The target is a thiamine-binding protein domain-containing protein from Alloscardovia.

Target sequence: MNNCSIAIQVLPMKVSDYIPDIDRVIYYLQDRFPDAQVTPFETVIEGEYDECMDALRQCALIASEHGSDDIIVNAKIAYGQILTSEEKTSKFMK

Starting nanobody, numbered sequentially along the chain: QVQLVESGGGLVQPGGSLRLSCAASGFTFSEAMFNWYRQVPGQGLEWVTSITAKGFTDYADSVKGRFTVSRDNPKSTVSLQMNSLKPEDTGVYYCMAWVYEGEYEKHWGQGTQVTVSS

Predicted starting complex, target first:
């Protein structure tokens, strides 16, 4: 049962060509969490707490793989009996 | 031309082991991120594990502690060591690579069958 949601934003701070770093993280999150929601500001994953936190741990590492070495990761973490992204937003989409 | 070829699948008894290989060609292997997926009968495609270009690994909870992914950059090969196999591990196992060519593109192998049965 899903009890965790994390909104993740990766900010490579000292590179001009940071889009590949961000894209690599997004693709990793989508591979592991097929229902991940990509927005202009962040990627939202949903799952079990330990799975979500393992993925969060990887984000800075994956962003830095091609030489970037100043990575900020902003995360908003929800835990417990949470609403899914669809449940939170469905009334605005209809 | 990007090519991924899986091998090493087969029939094994519960508790046994198999080692899958994914041979890669047609791109800079050392810069690619790889995944293993499996197609379990009657279910959708399931992510199994990832290995990054620098060798960081991550695993689905269902295989953690039993499966080990590795890469051999000189041989352009990714391996999946599968230990303590269970019947629920039965499926077609696919190697997938994210290859950067101005943007990331996803490339799949054709799969290798793993069957765990008494």

Nothing here is measured in a lab: every structure and every effect on binding is a computed prediction.

## T52V in CDR2

Does T52V weaken predicted binding? Yes, it does, so the starting design remains the template, the best design so far. The binder's T52 rests against target I62 and E65 and hydrogen-bonds to E65. Valine is similar in size but has no hydroxyl, which may explain the loss, though the variant's placement is too uncertain to tell.

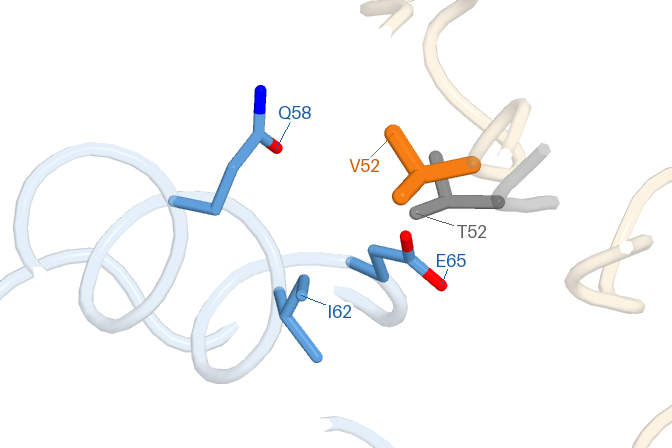
T52V near target Q58, I62 and E65, with the old side chain gray, the new one orange and target residues blue. In every panel, a dashed line is a polar contact in that particular model; the text counts only contacts that most of the models share.

## W98L in CDR3

Is modelled binding tighter, looser or the same with W98L? Looser, and the template keeps W98. Tryptophan lies against target Y27 and D31 and hydrogen-bonds to D31. Leucine offers neither a broad ring nor a donor. Either could matter, but the variant cannot be positioned reliably.

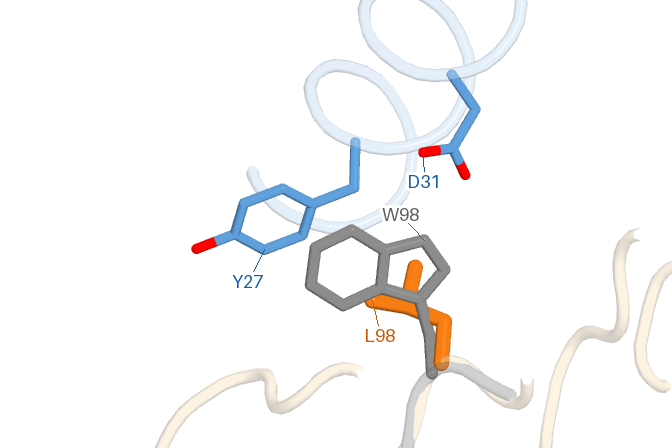
W98L laid onto the template's pose, beside target Y27 and D31.

## D58G in CDR2

Does D58G deserve priority when choosing binders to make? Yes, predicted binding rises greatly, and this variant becomes the template. The binder's D58 hydrogen-bonds to target Y28 and forms a salt bridge with target R32, but it also sits near the negative target D54. Glycine only grazes Y28 and R32.

Nearby, binder T52 gains contact with target Y28 and binder K54 gains a backbone hydrogen bond to target E65, while binder K64 loses its salt bridge with target D54. Relief from crowding and repulsion may let the loop settle better, outweighing the lost bonds.

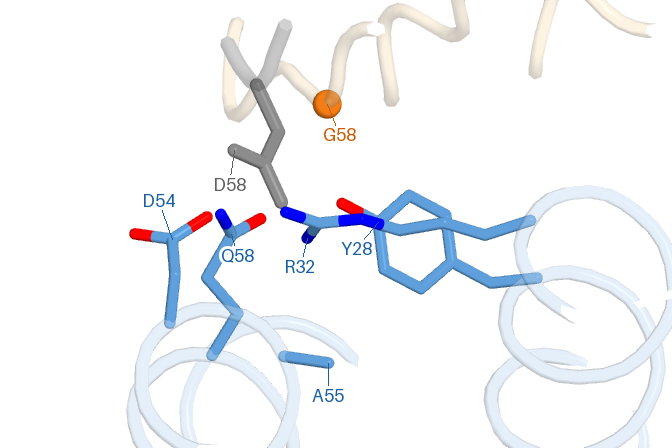
D58G with target Y28, R32, D54, A55 and Q58.

## A53L in CDR2

What is the verdict on A53L? It is predicted to be beneficial and joins the template. Alanine contributes only a backbone hydrogen bond to target E65. Leucine keeps that bond and reaches target R24, E65 and H66, while binder F56 picks up target I62. Even charged residues have hydrocarbon stretches, and leucine probably gains by covering them.

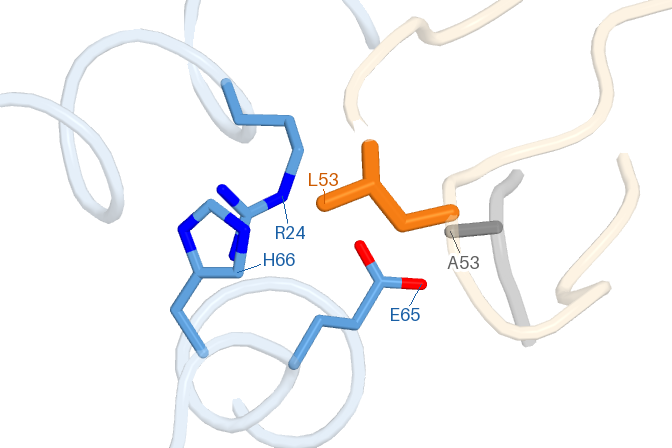
A53L with target R24, E65 and H66.

## F56R in CDR2

How would F56R change engagement with the target? It strengthens modelled engagement and is carried forward. Phenylalanine touches target L61, I62 and E65. Arginine still lies along L61 and I62, and its charged tip forms a salt bridge with E65. That pairing apparently outweighs both the nearby positive charge of target R57 and binder M33's lost contacts with target Y27 and Y28.

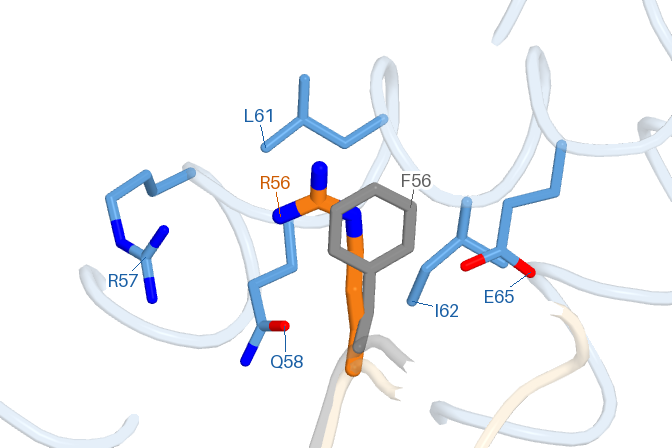
F56R with target R57, Q58, L61, I62 and E65.

## S50Q in CDR2

Does S50Q help or harm predicted binding? It harms it badly, and serine stays. Both side chains touch target Y28, but with glutamine, binder T52 loses Y28, binder K54 loses its backbone bond to target E65, and binder R56 loses target I62. The longer side chain may push the loop out of place.

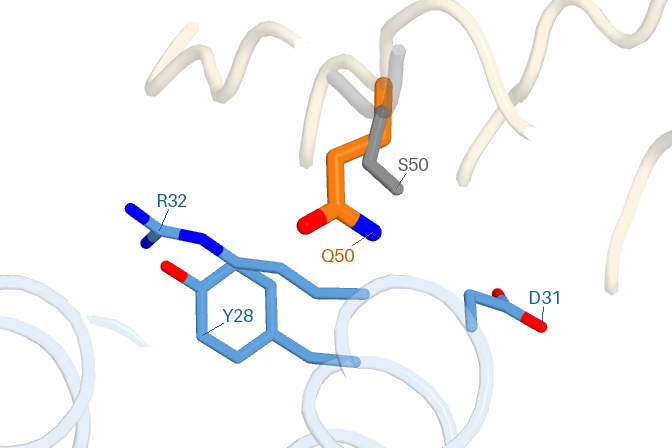
S50Q with target Y28, D31 and R32.

## L53I in CDR2

Is L53I expected to weaken binding? Yes, so the template keeps leucine. Isoleucine preserves the contacts with target R24 and E65 and also touches H66. However, binder K54 loses its backbone bond to E65, binder R56 leaves target I62, and binder Y104 loses its hydrogen bond to R24. Branching closer to the backbone may disturb the surrounding fit.

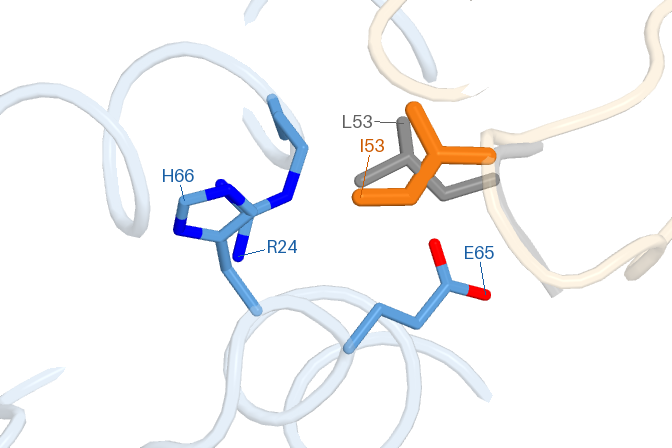
L53I with target R24, E65 and H66.

## E31L in CDR1

Does E31L make computed binding tighter, looser or the same? About the same, and it is not adopted. The binder's E31 touches target H66, and so does leucine, which suggests that this contact depends little on charge.

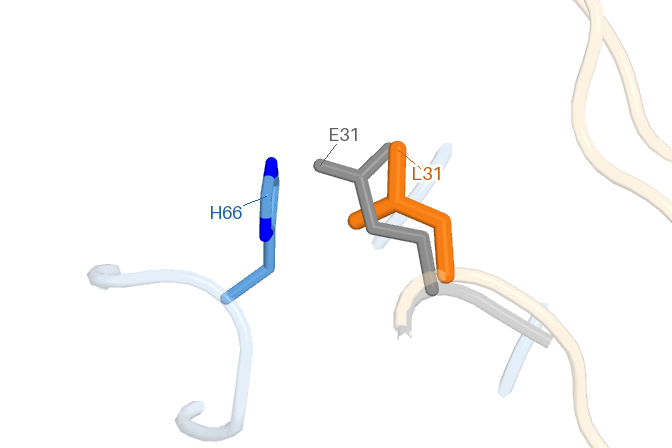
E31L beside target H66.

## N35H in CDR1

Should N35H be prioritized? No, predicted binding falls sharply, and N35 is retained. Asparagine and histidine both touch and hydrogen-bond to target D31, while binder R56 loses target I62 in the variant. The ring may fit less comfortably, but these contacts do not explain so large a drop.

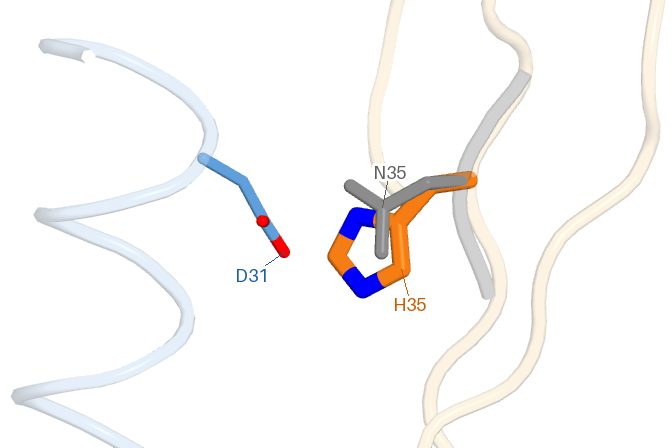
N35H beside target D31.

## T52R in CDR2

What is the verdict on T52R? It is predicted to be strongly detrimental and is set aside. Threonine now nestles against target Y28 and I62 while hydrogen-bonding to E65. Arginine could in principle pair with that glutamate, but it may be too long for the space. With no dependable pose for the variant, this remains a guess.

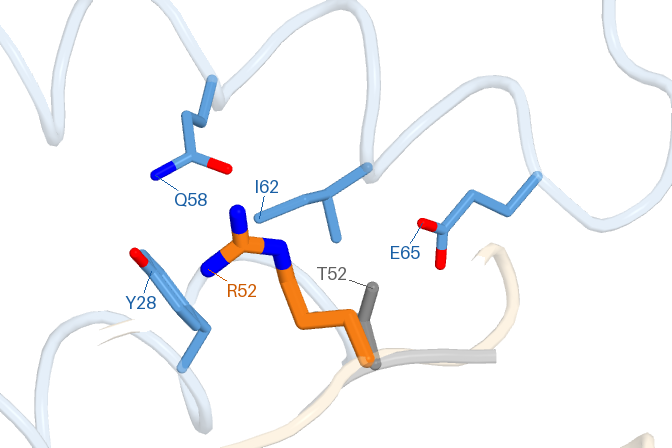
T52R laid onto the template's pose, with target Y28, Q58, I62 and E65.

## L53Y in CDR2

How would L53Y affect engagement? It greatly weakens modelled engagement, leaving the template unchanged. Leucine fits against target R24 and E65, where a large, rigid ring may lack room. The variant's position is too uncertain to show an actual clash.

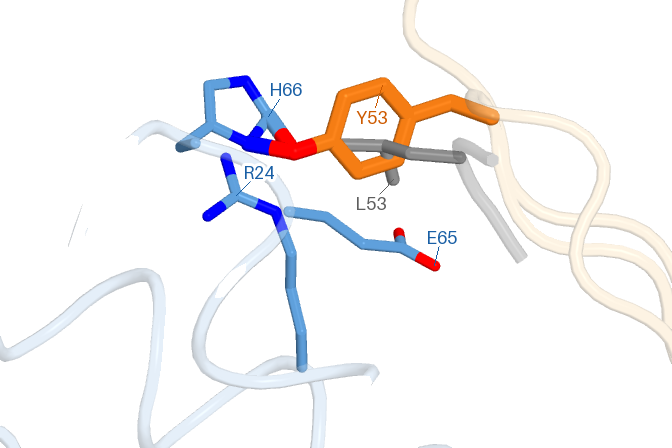
L53Y with target R24, E65 and H66.

## L53D in CDR2

Does L53D help or harm? It harms predicted binding and is not kept. Aspartate gains a hydrogen bond to target H66, but gives up leucine's packing on target R24 and E65 and the backbone bond to E65. Binder T52 also slips off target Y28 and I62. Lost packing and a negative charge next to E65 are the likely costs.

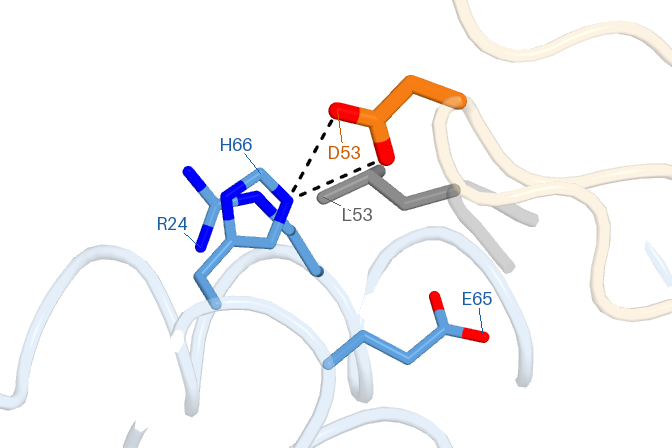
L53D with target R24, E65 and H66.

## T52V on the current template

With D58G/A53L/F56R in place, does T52V weaken predicted binding? Yes, severely, so threonine stays. Valine touches target Y28 and E65, but lacks threonine's hydrogen bond to E65 and its contact with I62. Binder R56 also loses I62, and binder Y104 loses its hydrogen bond to target R24 while gaining contact with target D23. Since valine fares worse in both backgrounds, the hydroxyl probably helps anchor the loop.

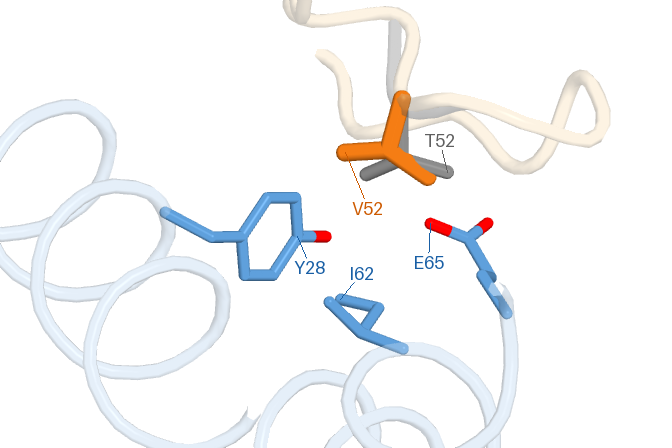
T52V with target Y28, I62 and E65.

## G55L in CDR2

Is expected binding tighter, looser or the same with G55L? Essentially the same, and the template keeps glycine. Both residues merely brush target E65, so leucine seems to find little to cover. Binder Y100 gains contact with target H66, without evident benefit.

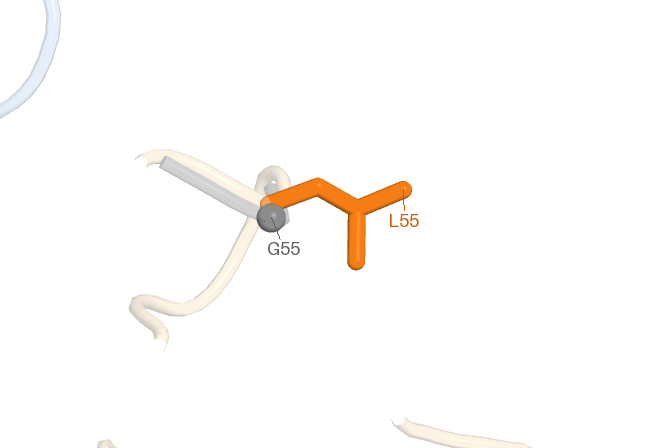
G55L, with no target residue close enough to be drawn.

## G58Y in CDR2

Is G58Y worth prioritizing? No, predicted binding drops steeply, and glycine remains. Where glycine hardly meets the target, tyrosine presses on target Y28, Q58 and I62 and hydrogen-bonds to that glutamine. Yet binder S50 and T52 both lose Y28. The ring seems to gain its contacts at its neighbors' expense, which fits the earlier benefit of emptying this position.

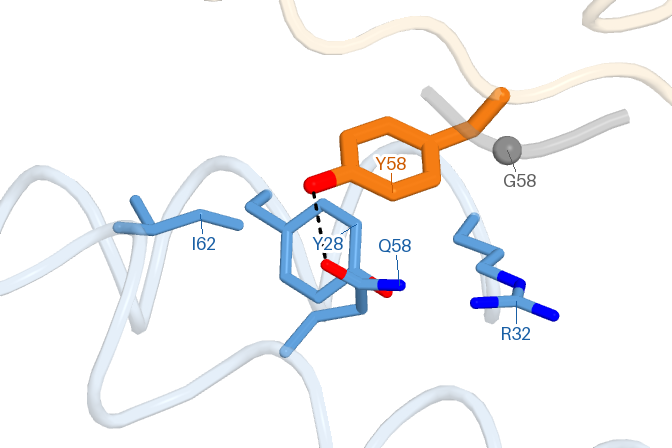
G58Y with target Y28, R32, Q58 and I62.

## R56K in CDR2

What is the verdict on R56K? It is detrimental to modelled binding, so arginine is kept. Lysine still touches target L61 and I62 and avoids target R57, but it loses the salt bridge with E65. Positive charge alone seems insufficient without arginine's longer reach and broader tip.

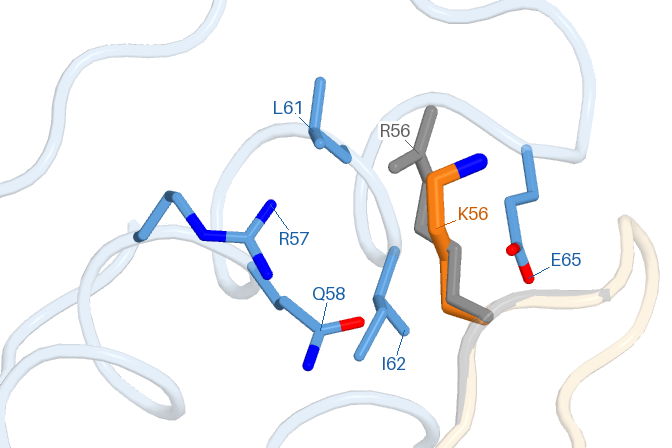
R56K with target R57, Q58, L61, I62 and E65.

## What this target wants

The best design carries A53L/F56R/D58G. It has a confidently modelled interface and is predicted to bind far better than the start.

Final sequence: QVQLVESGGGLVQPGGSLRLSCAASGFTFSEAMFNWYRQVPGQGLEWVTSITLKGRTGYADSVKGRFTVSRDNPKSTVSLQMNSLKPEDTGVYYCMAWVYEGEYEKHWGQGTQVTVSS

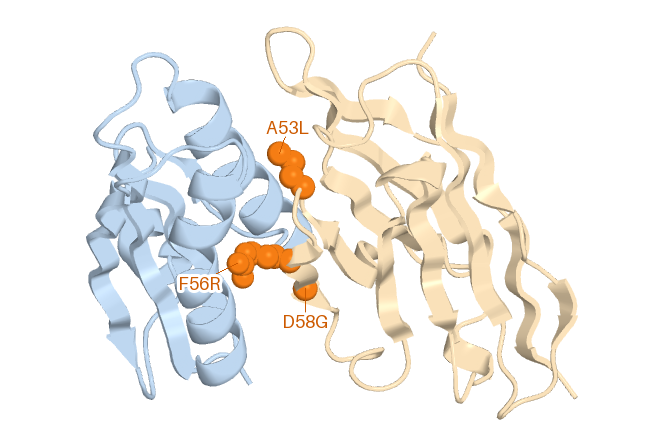
The final complex, with the target pale blue, the binder pale orange and the side chains that differ from the start as orange spheres.

The predictions favor a close-fitting CDR2 gathered around target E65. That means a small hydroxyl-bearing residue at binder 52, leucine at 53 against target R24, and arginine at 56 to cover target L61 and I62 while pairing with E65. Beside target Y28, they favor serine at binder 50 and glycine at 58.

Target D31 is a second anchor, accepting hydrogen bonds from binder N35, Y37 and W98, and the predictions support keeping N35 and W98. Binder W47 against target D31 and R32, and binder Y100 and Y104 near target P20, extend the interface, though these and Y37 are untested. Binder positions 31 and 55 accept leucine with little predicted effect.

The predictions discourage extra bulk at binder 35, 50, 52 and 58, an acid at 53 or 58, and isoleucine or tyrosine at 53. Even the conservative-looking T52V and R56K are disfavored, and each gives up a polar bond to target E65.